A minibinder against a Sporolactobacillus HD-GYP protein

Our target is an HD-GYP domain-containing protein from Sporolactobacillus, or possibly one domain of it, with this sequence: MVKTAELRPGCVLRKDVYAKSTKPLMKADTVLDAMHLEFLKAFLIDTVDVDRVNTPHPALAGQSEKSNRERQIPVSAQGTPQARISPFVLRYRQSVNDAQRFFQQWQSGGRVSIGAFRSAMLPLMHQLLARPAHLRDLLLQRVRKTSIAERSVQLGLITAFFARKLRLTDGDCVQLGLAGMLCDCGLAKLPPSLLRQERLSEHDLMLYKRHVIDSYKMLKGMATLKQETLVAIIQHHEREDGSGYPLNLKSTQLSPNGKILALCAHFRSQFETVSPERFITALDRFKRSSYGWFSRHYLDQLCDALMDLLVGMKVQLSDGRSGEITFIPVKDPTRPLIRCSDQQVFVFEPDGPVTIKRLE

We start from an 80-residue minibinder: MTKEDEKELKELKDKILNRKITKSDLKRFIELAEEYDNDEIDLLLAQMMYYIDEYKKKLGFDDDDDDDDFEKLKELFKRR

The site on the target is mostly helical. It offers hydrophobic and aromatic side chains in Ile213, Tyr216, Val231 and Ile234, positive charges in Arg210, Lys217 and Lys220, and amides in Gln227, Gln235 and Gln253, while a loop contributes Pro246, Leu247 and Leu249. Nothing here comes from a binding experiment; every structure and outcome is a computed prediction. We compare each design with the incumbent, the best one so far.

The first design changes the binder's third helix, taking Leu43 to Glu and Gln47 to Leu. Leu43 lies against the target's Ile213, Ile234, Pro246 and Leu247, and Gln47 hydrogen-bonds to target Gln235. Predicted affinity falls steeply. The binder can no longer be placed reliably, so we have no new contacts to inspect. Burying a carboxylate among hydrophobic groups is a likely cause, though the two substitutions are not separated.

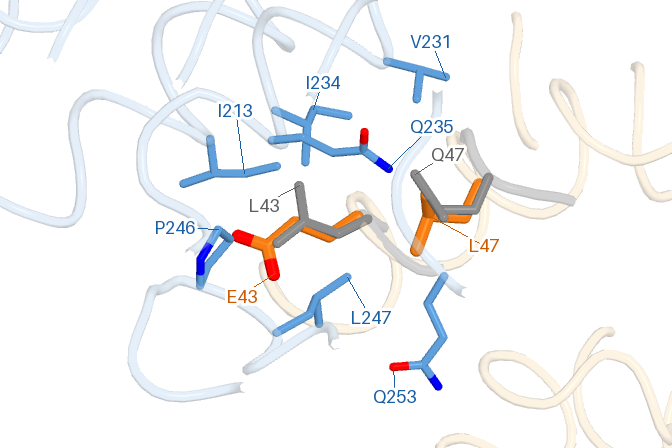
Leu43 to Glu and Gln47 to Leu, with old side chains gray, new ones orange, and target residues including Ile213, Ile234, Gln235 and Leu247 blue. The close-ups each come from a single predicted structure, whose polar contacts are dashed; the description keeps to bonds found in a majority of the models.

Along the same helix, we take Met49 to Ile, where the methionine only grazes target Gln227. This is predicted to be tolerated, with no real gain, and the incumbent stays. Isoleucine is just as peripheral, which probably explains the result. Elsewhere, binder Leu44 meets target Leu247, and binder Asp42 loses its salt bridge to Lys217.

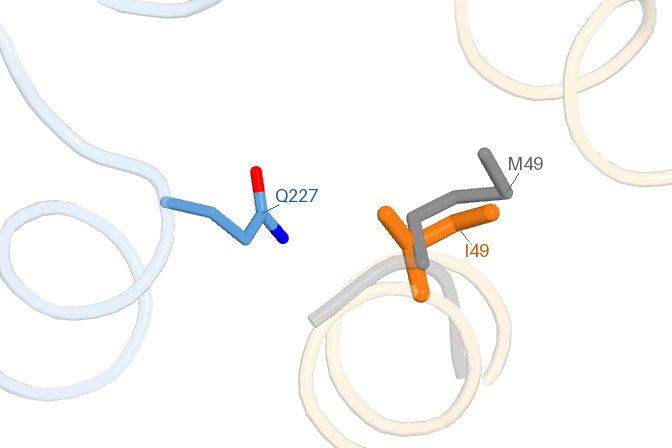
Met49 to Ile, beside target Gln227.

Now consider Lys78 to Asp, a charge reversal in the binder's fourth helix, at a residue that just brushes target Lys220. Predicted affinity holds about level, so we keep the lysine. Aspartate hardly reaches Lys220 either, and an opposite charge presumably counts for little without closer contact.

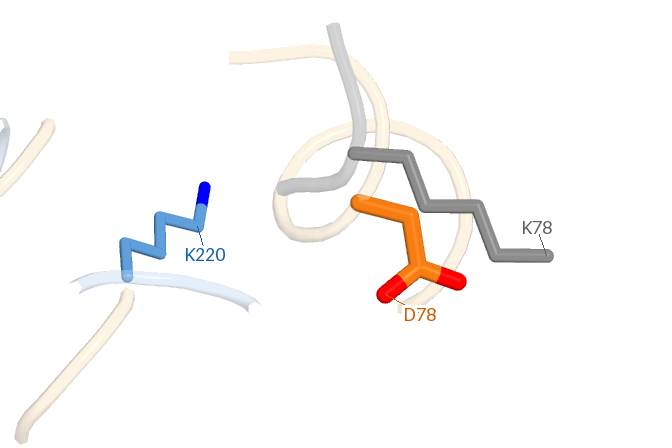
Lys78 to Asp, near target Lys220.

Back in the third helix, a design pairs Leu43 to Pro with Tyr50 to Ile. Leu43 occupies its hydrophobic patch, and Tyr50 rests on the target's Gln227, Glu228 and Val231. The modelled interface deteriorates. Proline keeps much of the patch but loses Ile234, while isoleucine exchanges Glu228 for the target's Tyr216 and Leu230. Proline lacks the amide hydrogen that a helix uses and may distort this one, but either substitution could be responsible.

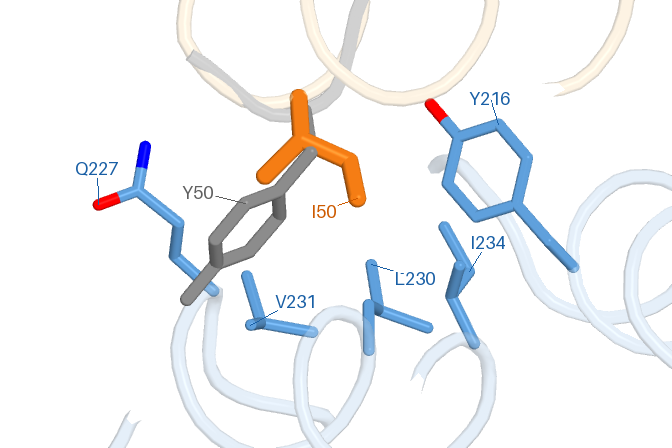
Tyr50 to Ile near target Tyr216, Gln227, Leu230 and Val231, with the old binder laid onto the new pose.

Next come Asn18 to Glu in the first helix and Phe77 to Tyr in the fourth. Asn18 scarcely meets target Gln253; Phe77 leans on target Lys220 and hydrogen-bonds to it through the backbone. Predicted affinity rises, and both substitutions enter the incumbent. The new residues contact the target much as the old ones do, although binder Leu44 picks up Leu247 and binder Ala46 loses a backbone hydrogen bond to Gln227. These contacts offer no clear explanation.

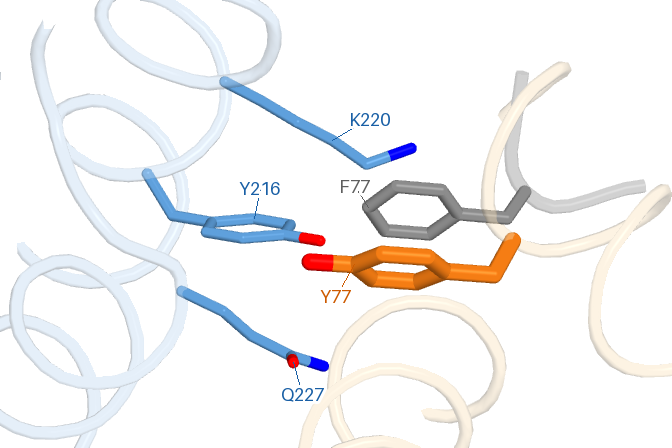
Phe77 to Tyr, with target Tyr216, Lys220 and Gln227.

From there we take Arg19 to His, Leu43 to Ser and Tyr77 to Arg. Arg19, in a binder loop, hydrogen-bonds to the backbone of target Thr252; Leu43 covers the hydrophobic patch, and Tyr77 lies on Lys220. The result is a large predicted loss. Histidine makes no lasting contact, serine retains only Leu247, and arginine trades packing against Lys220 for hydrogen bonds to the target's Tyr216 and Gln227. Uncovering the patch plausibly costs more than those bonds repay, though we cannot apportion the damage.

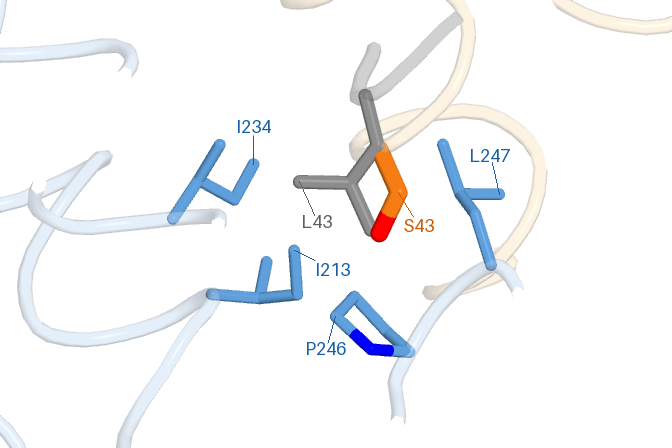
Leu43 to Ser, with target Ile213, Ile234, Pro246 and Leu247.

What about Leu17 to Tyr together with Ala46 to Lys? Leu17, in the first helix, touches target Leu249 and makes a backbone hydrogen bond to Gln253, while Ala46, in the third, sits against target Tyr216. The pair is predicted to be severely damaging. Both new side chains reach further over the target, tyrosine to Leu247 and lysine to Leu230 and Gln227, but binder Arg19 and Gln47 lose their hydrogen bonds to it. The added bulk may shift the binder out of its seat.

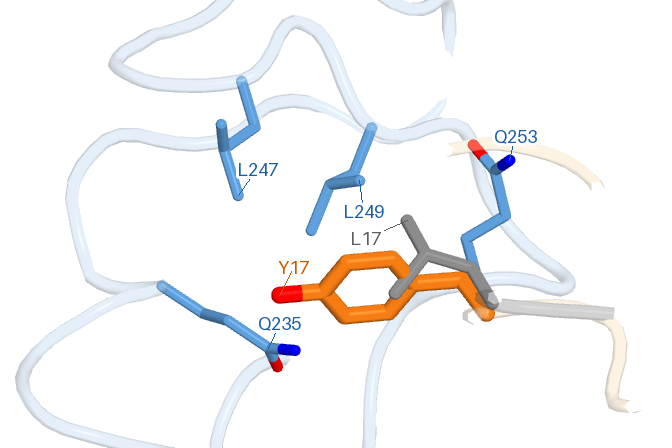
Leu17 to Tyr near target Leu247, Leu249 and Gln253, with the old binder superimposed on the new pose.

Another design takes Glu18 to Arg and Tyr77 to Glu. Glu18 is at the fringe of target Gln253, and the tyrosine lies along target Lys220. Here predicted affinity falls. Arg18 remains marginal, while Glu77 keeps the backbone hydrogen bond and gains a bond to target Tyr216, but no longer packs against Lys220. Arginine at 77 also gives up that packing, which suggests that a ring suits the lysine's hydrocarbon stem, although neither substitution is tested alone.

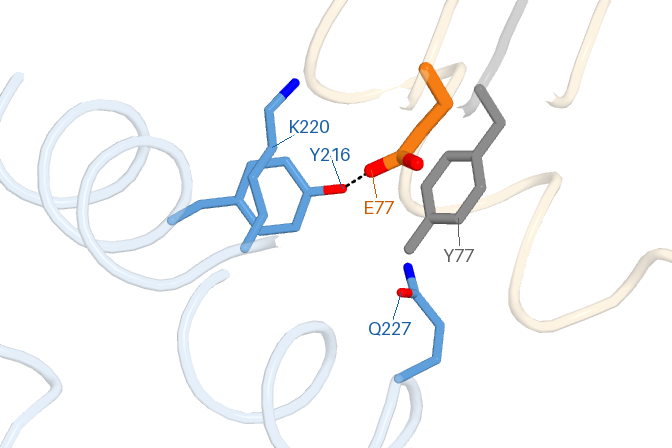
Tyr77 to Glu, among target Tyr216, Lys220 and Gln227.

We turn to Gln47 to Ile, by itself. In the incumbent, this glutamine touches target Leu249 and hydrogen-bonds to Gln235 and the backbone of Gln253. The modelled interface improves, and Ile47 is carried forward. It gives up those bonds and settles against target Val231, while binder Leu43 reaches Tyr216. Polar groups must shed water to pair at an interface, so nonpolar packing may be the better bargain here. That also casts suspicion on Glu43, more than Leu47, in our first design.

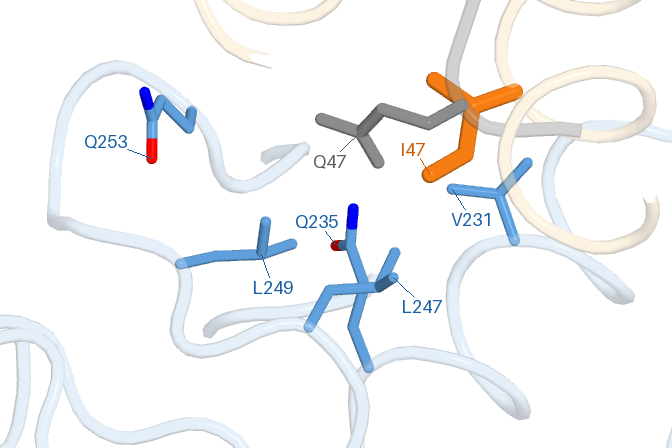
Gln47 to Ile, with target Val231, Gln235, Leu249 and Gln253.

The following design combines Leu43 to Ala, Tyr50 to Glu and Tyr77 to Phe. On the target, Leu43 now contacts Tyr216, Ile234, Pro246 and Leu247; Tyr50 covers Gln227, Glu228 and Val231; and Tyr77 holds Lys220 and hydrogen-bonds to Gln227. Predicted affinity falls sharply. Alanine misses Tyr216 and Ile234, phenylalanine loses the hydrogen bonds, and binder Ile47 leaves Val231. Glu50 bonds to Tyr216 but brings its charge against the target's Leu230 and Val231. An underfilled patch and a partly buried charge could both contribute.

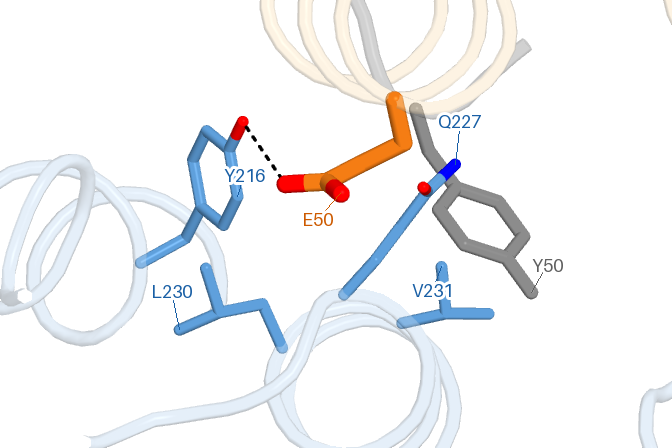
Tyr50 to Glu near target Tyr216, Gln227, Leu230 and Val231, with the old binder overlaid on the new pose.

Then we have Leu44 to Glu, at a third-helix residue that only skims target Leu247 in the incumbent. This brings a predicted loss. Glutamate skims the same residue, so the contacts do not tell us why; perhaps a charge is unwelcome at the rim of the hydrophobic patch.

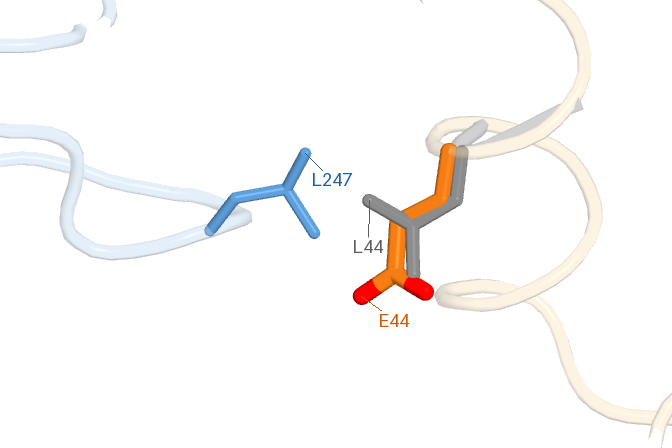
Leu44 to Glu, beside target Leu247.

Now take Arg19 to Ala, Leu44 to Asn and Ala46 to Ile. The first two lightly touch target Thr252 and Leu247, respectively, while Ala46 abuts Tyr216 and makes a backbone hydrogen bond to Gln227. The modelled interface deteriorates drastically, leaving no dependable arrangement to examine. Both larger residues tried at 46 accompany large losses, so space there may be tight, but other substitutions are present each time.

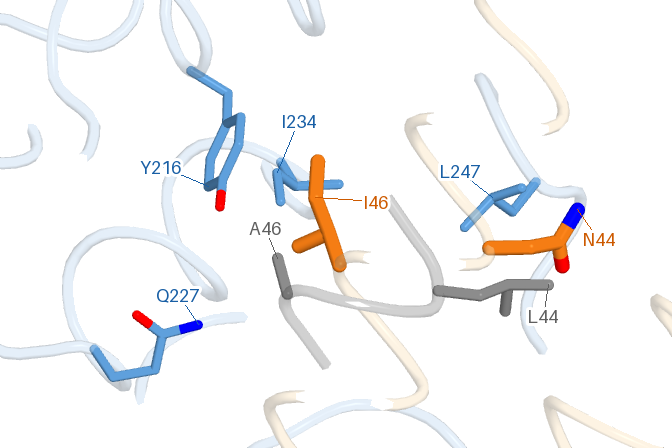
Ala46 to Ile and Leu44 to Asn, with target Tyr216, Gln227, Ile234 and Leu247.

Our next design has Leu17 to Thr, Met49 to Ile and Asp62 to Thr. Leu17 lies against the target's Leu249 and Gln253, Met49 now rests on Gln227, and Asp62, in a loop, has no consistent partner on the target. The combination is predicted to be advantageous and becomes the incumbent. Thr17 preserves the packing and adds a hydrogen bond to Gln253, and binder Lys13 gains contact with Leu249. Ile49 stays on Gln227 and Thr62 remains unengaged. The hydroxyl at 17 is an appealing explanation, but this design does not isolate it.

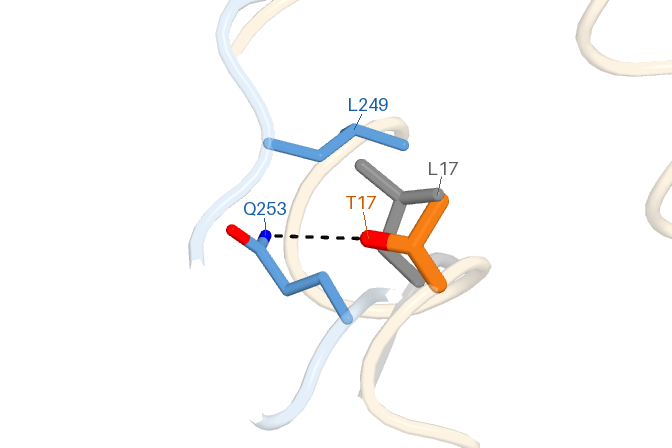
Leu17 to Thr, with target Leu249 and Gln253.

Thr17 to Val then replaces that hydroxyl with a methyl, in a residue touching target Leu249 and bonded to Gln253. Predicted affinity falls, so threonine stays. Valine touches both partners without making the hydrogen bond. Binder Glu18 bonds to Gln253 instead, but Lys13 loses its packing and Arg19 its bond to Thr252. Since the shapes are so similar, we can reasonably infer that the hydroxyl matters.

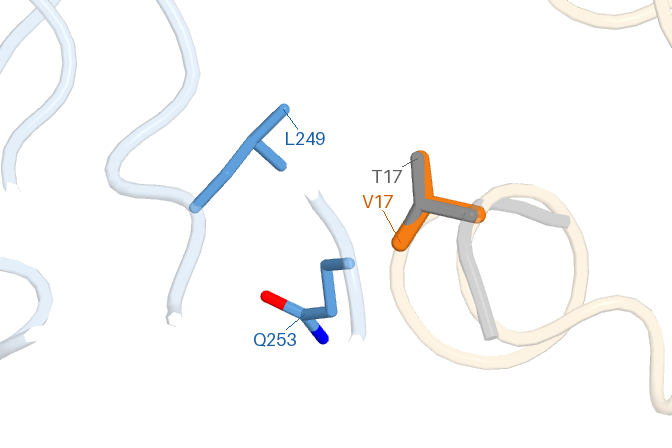
Thr17 to Val, alongside target Leu249 and Gln253.

We move to Asp14 to Asn, Asn38 to Asp and Arg79 to Glu. Asp14, in the first helix, hydrogen-bonds to target Gln253, whereas Asn38, in a loop, and Arg79, in the fourth helix, make no persistent contact with the target. The modelled interface is essentially unchanged, and the incumbent stands. Asparagine keeps the bond and the other two remain uninvolved, so the charges at these positions seem to matter little, at least in this combination.

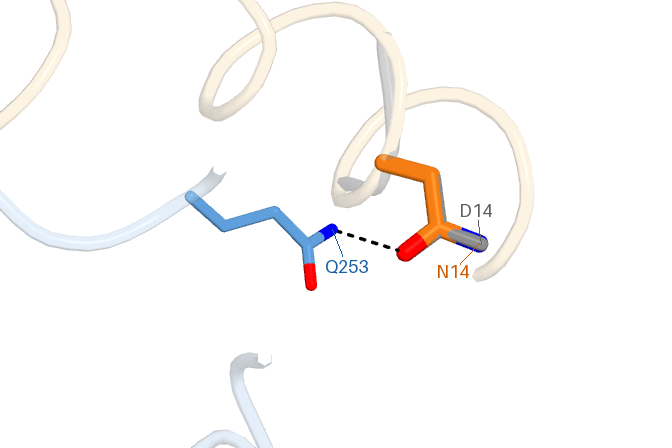
Asp14 to Asn, next to target Gln253.

The best design overall therefore carries Leu17 to Thr, Asn18 to Glu, Gln47 to Ile, Met49 to Ile, Asp62 to Thr and Phe77 to Tyr. It shows a large predicted gain over the start, with a confidently modelled interface. Here is its sequence: MTKEDEKELKELKDKITERKITKSDLKRFIELAEEYDNDEIDLLLAIMIYYIDEYKKKLGFTDDDDDDDFEKLKELYKRR

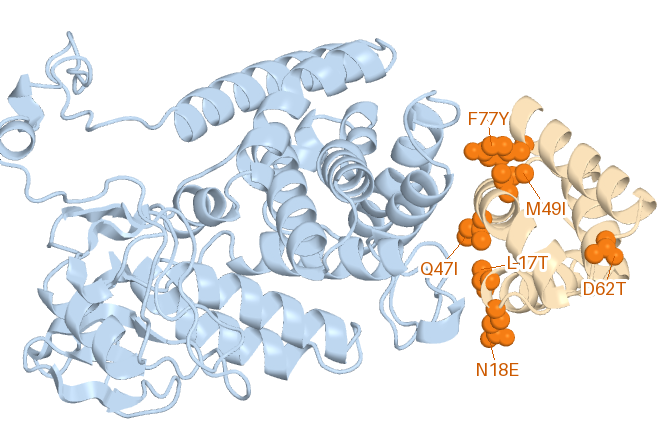
The whole final complex, with the target pale blue, the binder pale orange and the side chains that differ from the start as orange spheres.

So what does this target want? The predictions favor a largely nonpolar face on the binder's third helix: leucine at 43 against the target's Tyr216, Ile234, Pro246 and Leu247, a small alanine at 46 beside Tyr216, isoleucine at 47 on Val231, and tyrosine at 50 across Gln227, Glu228 and Val231. Around that face, they favor threonine at 17, bonded to target Gln253, and tyrosine at 77, along target Lys220. Binder Asp39 forms salt bridges with Arg210 and Lys217, and binder Lys13 bonds to the backbone of Leu247, though neither is ever varied.

The cleanest evidence supports Ile47, Thr17 and keeping glutamate out of position 44. Less directly, because the substitutions come in groups, the predictions argue against small or polar residues or proline at 43, bulk at 46, and charge at 50 or 77. They favor a new hydrogen bond where the surrounding packing survives.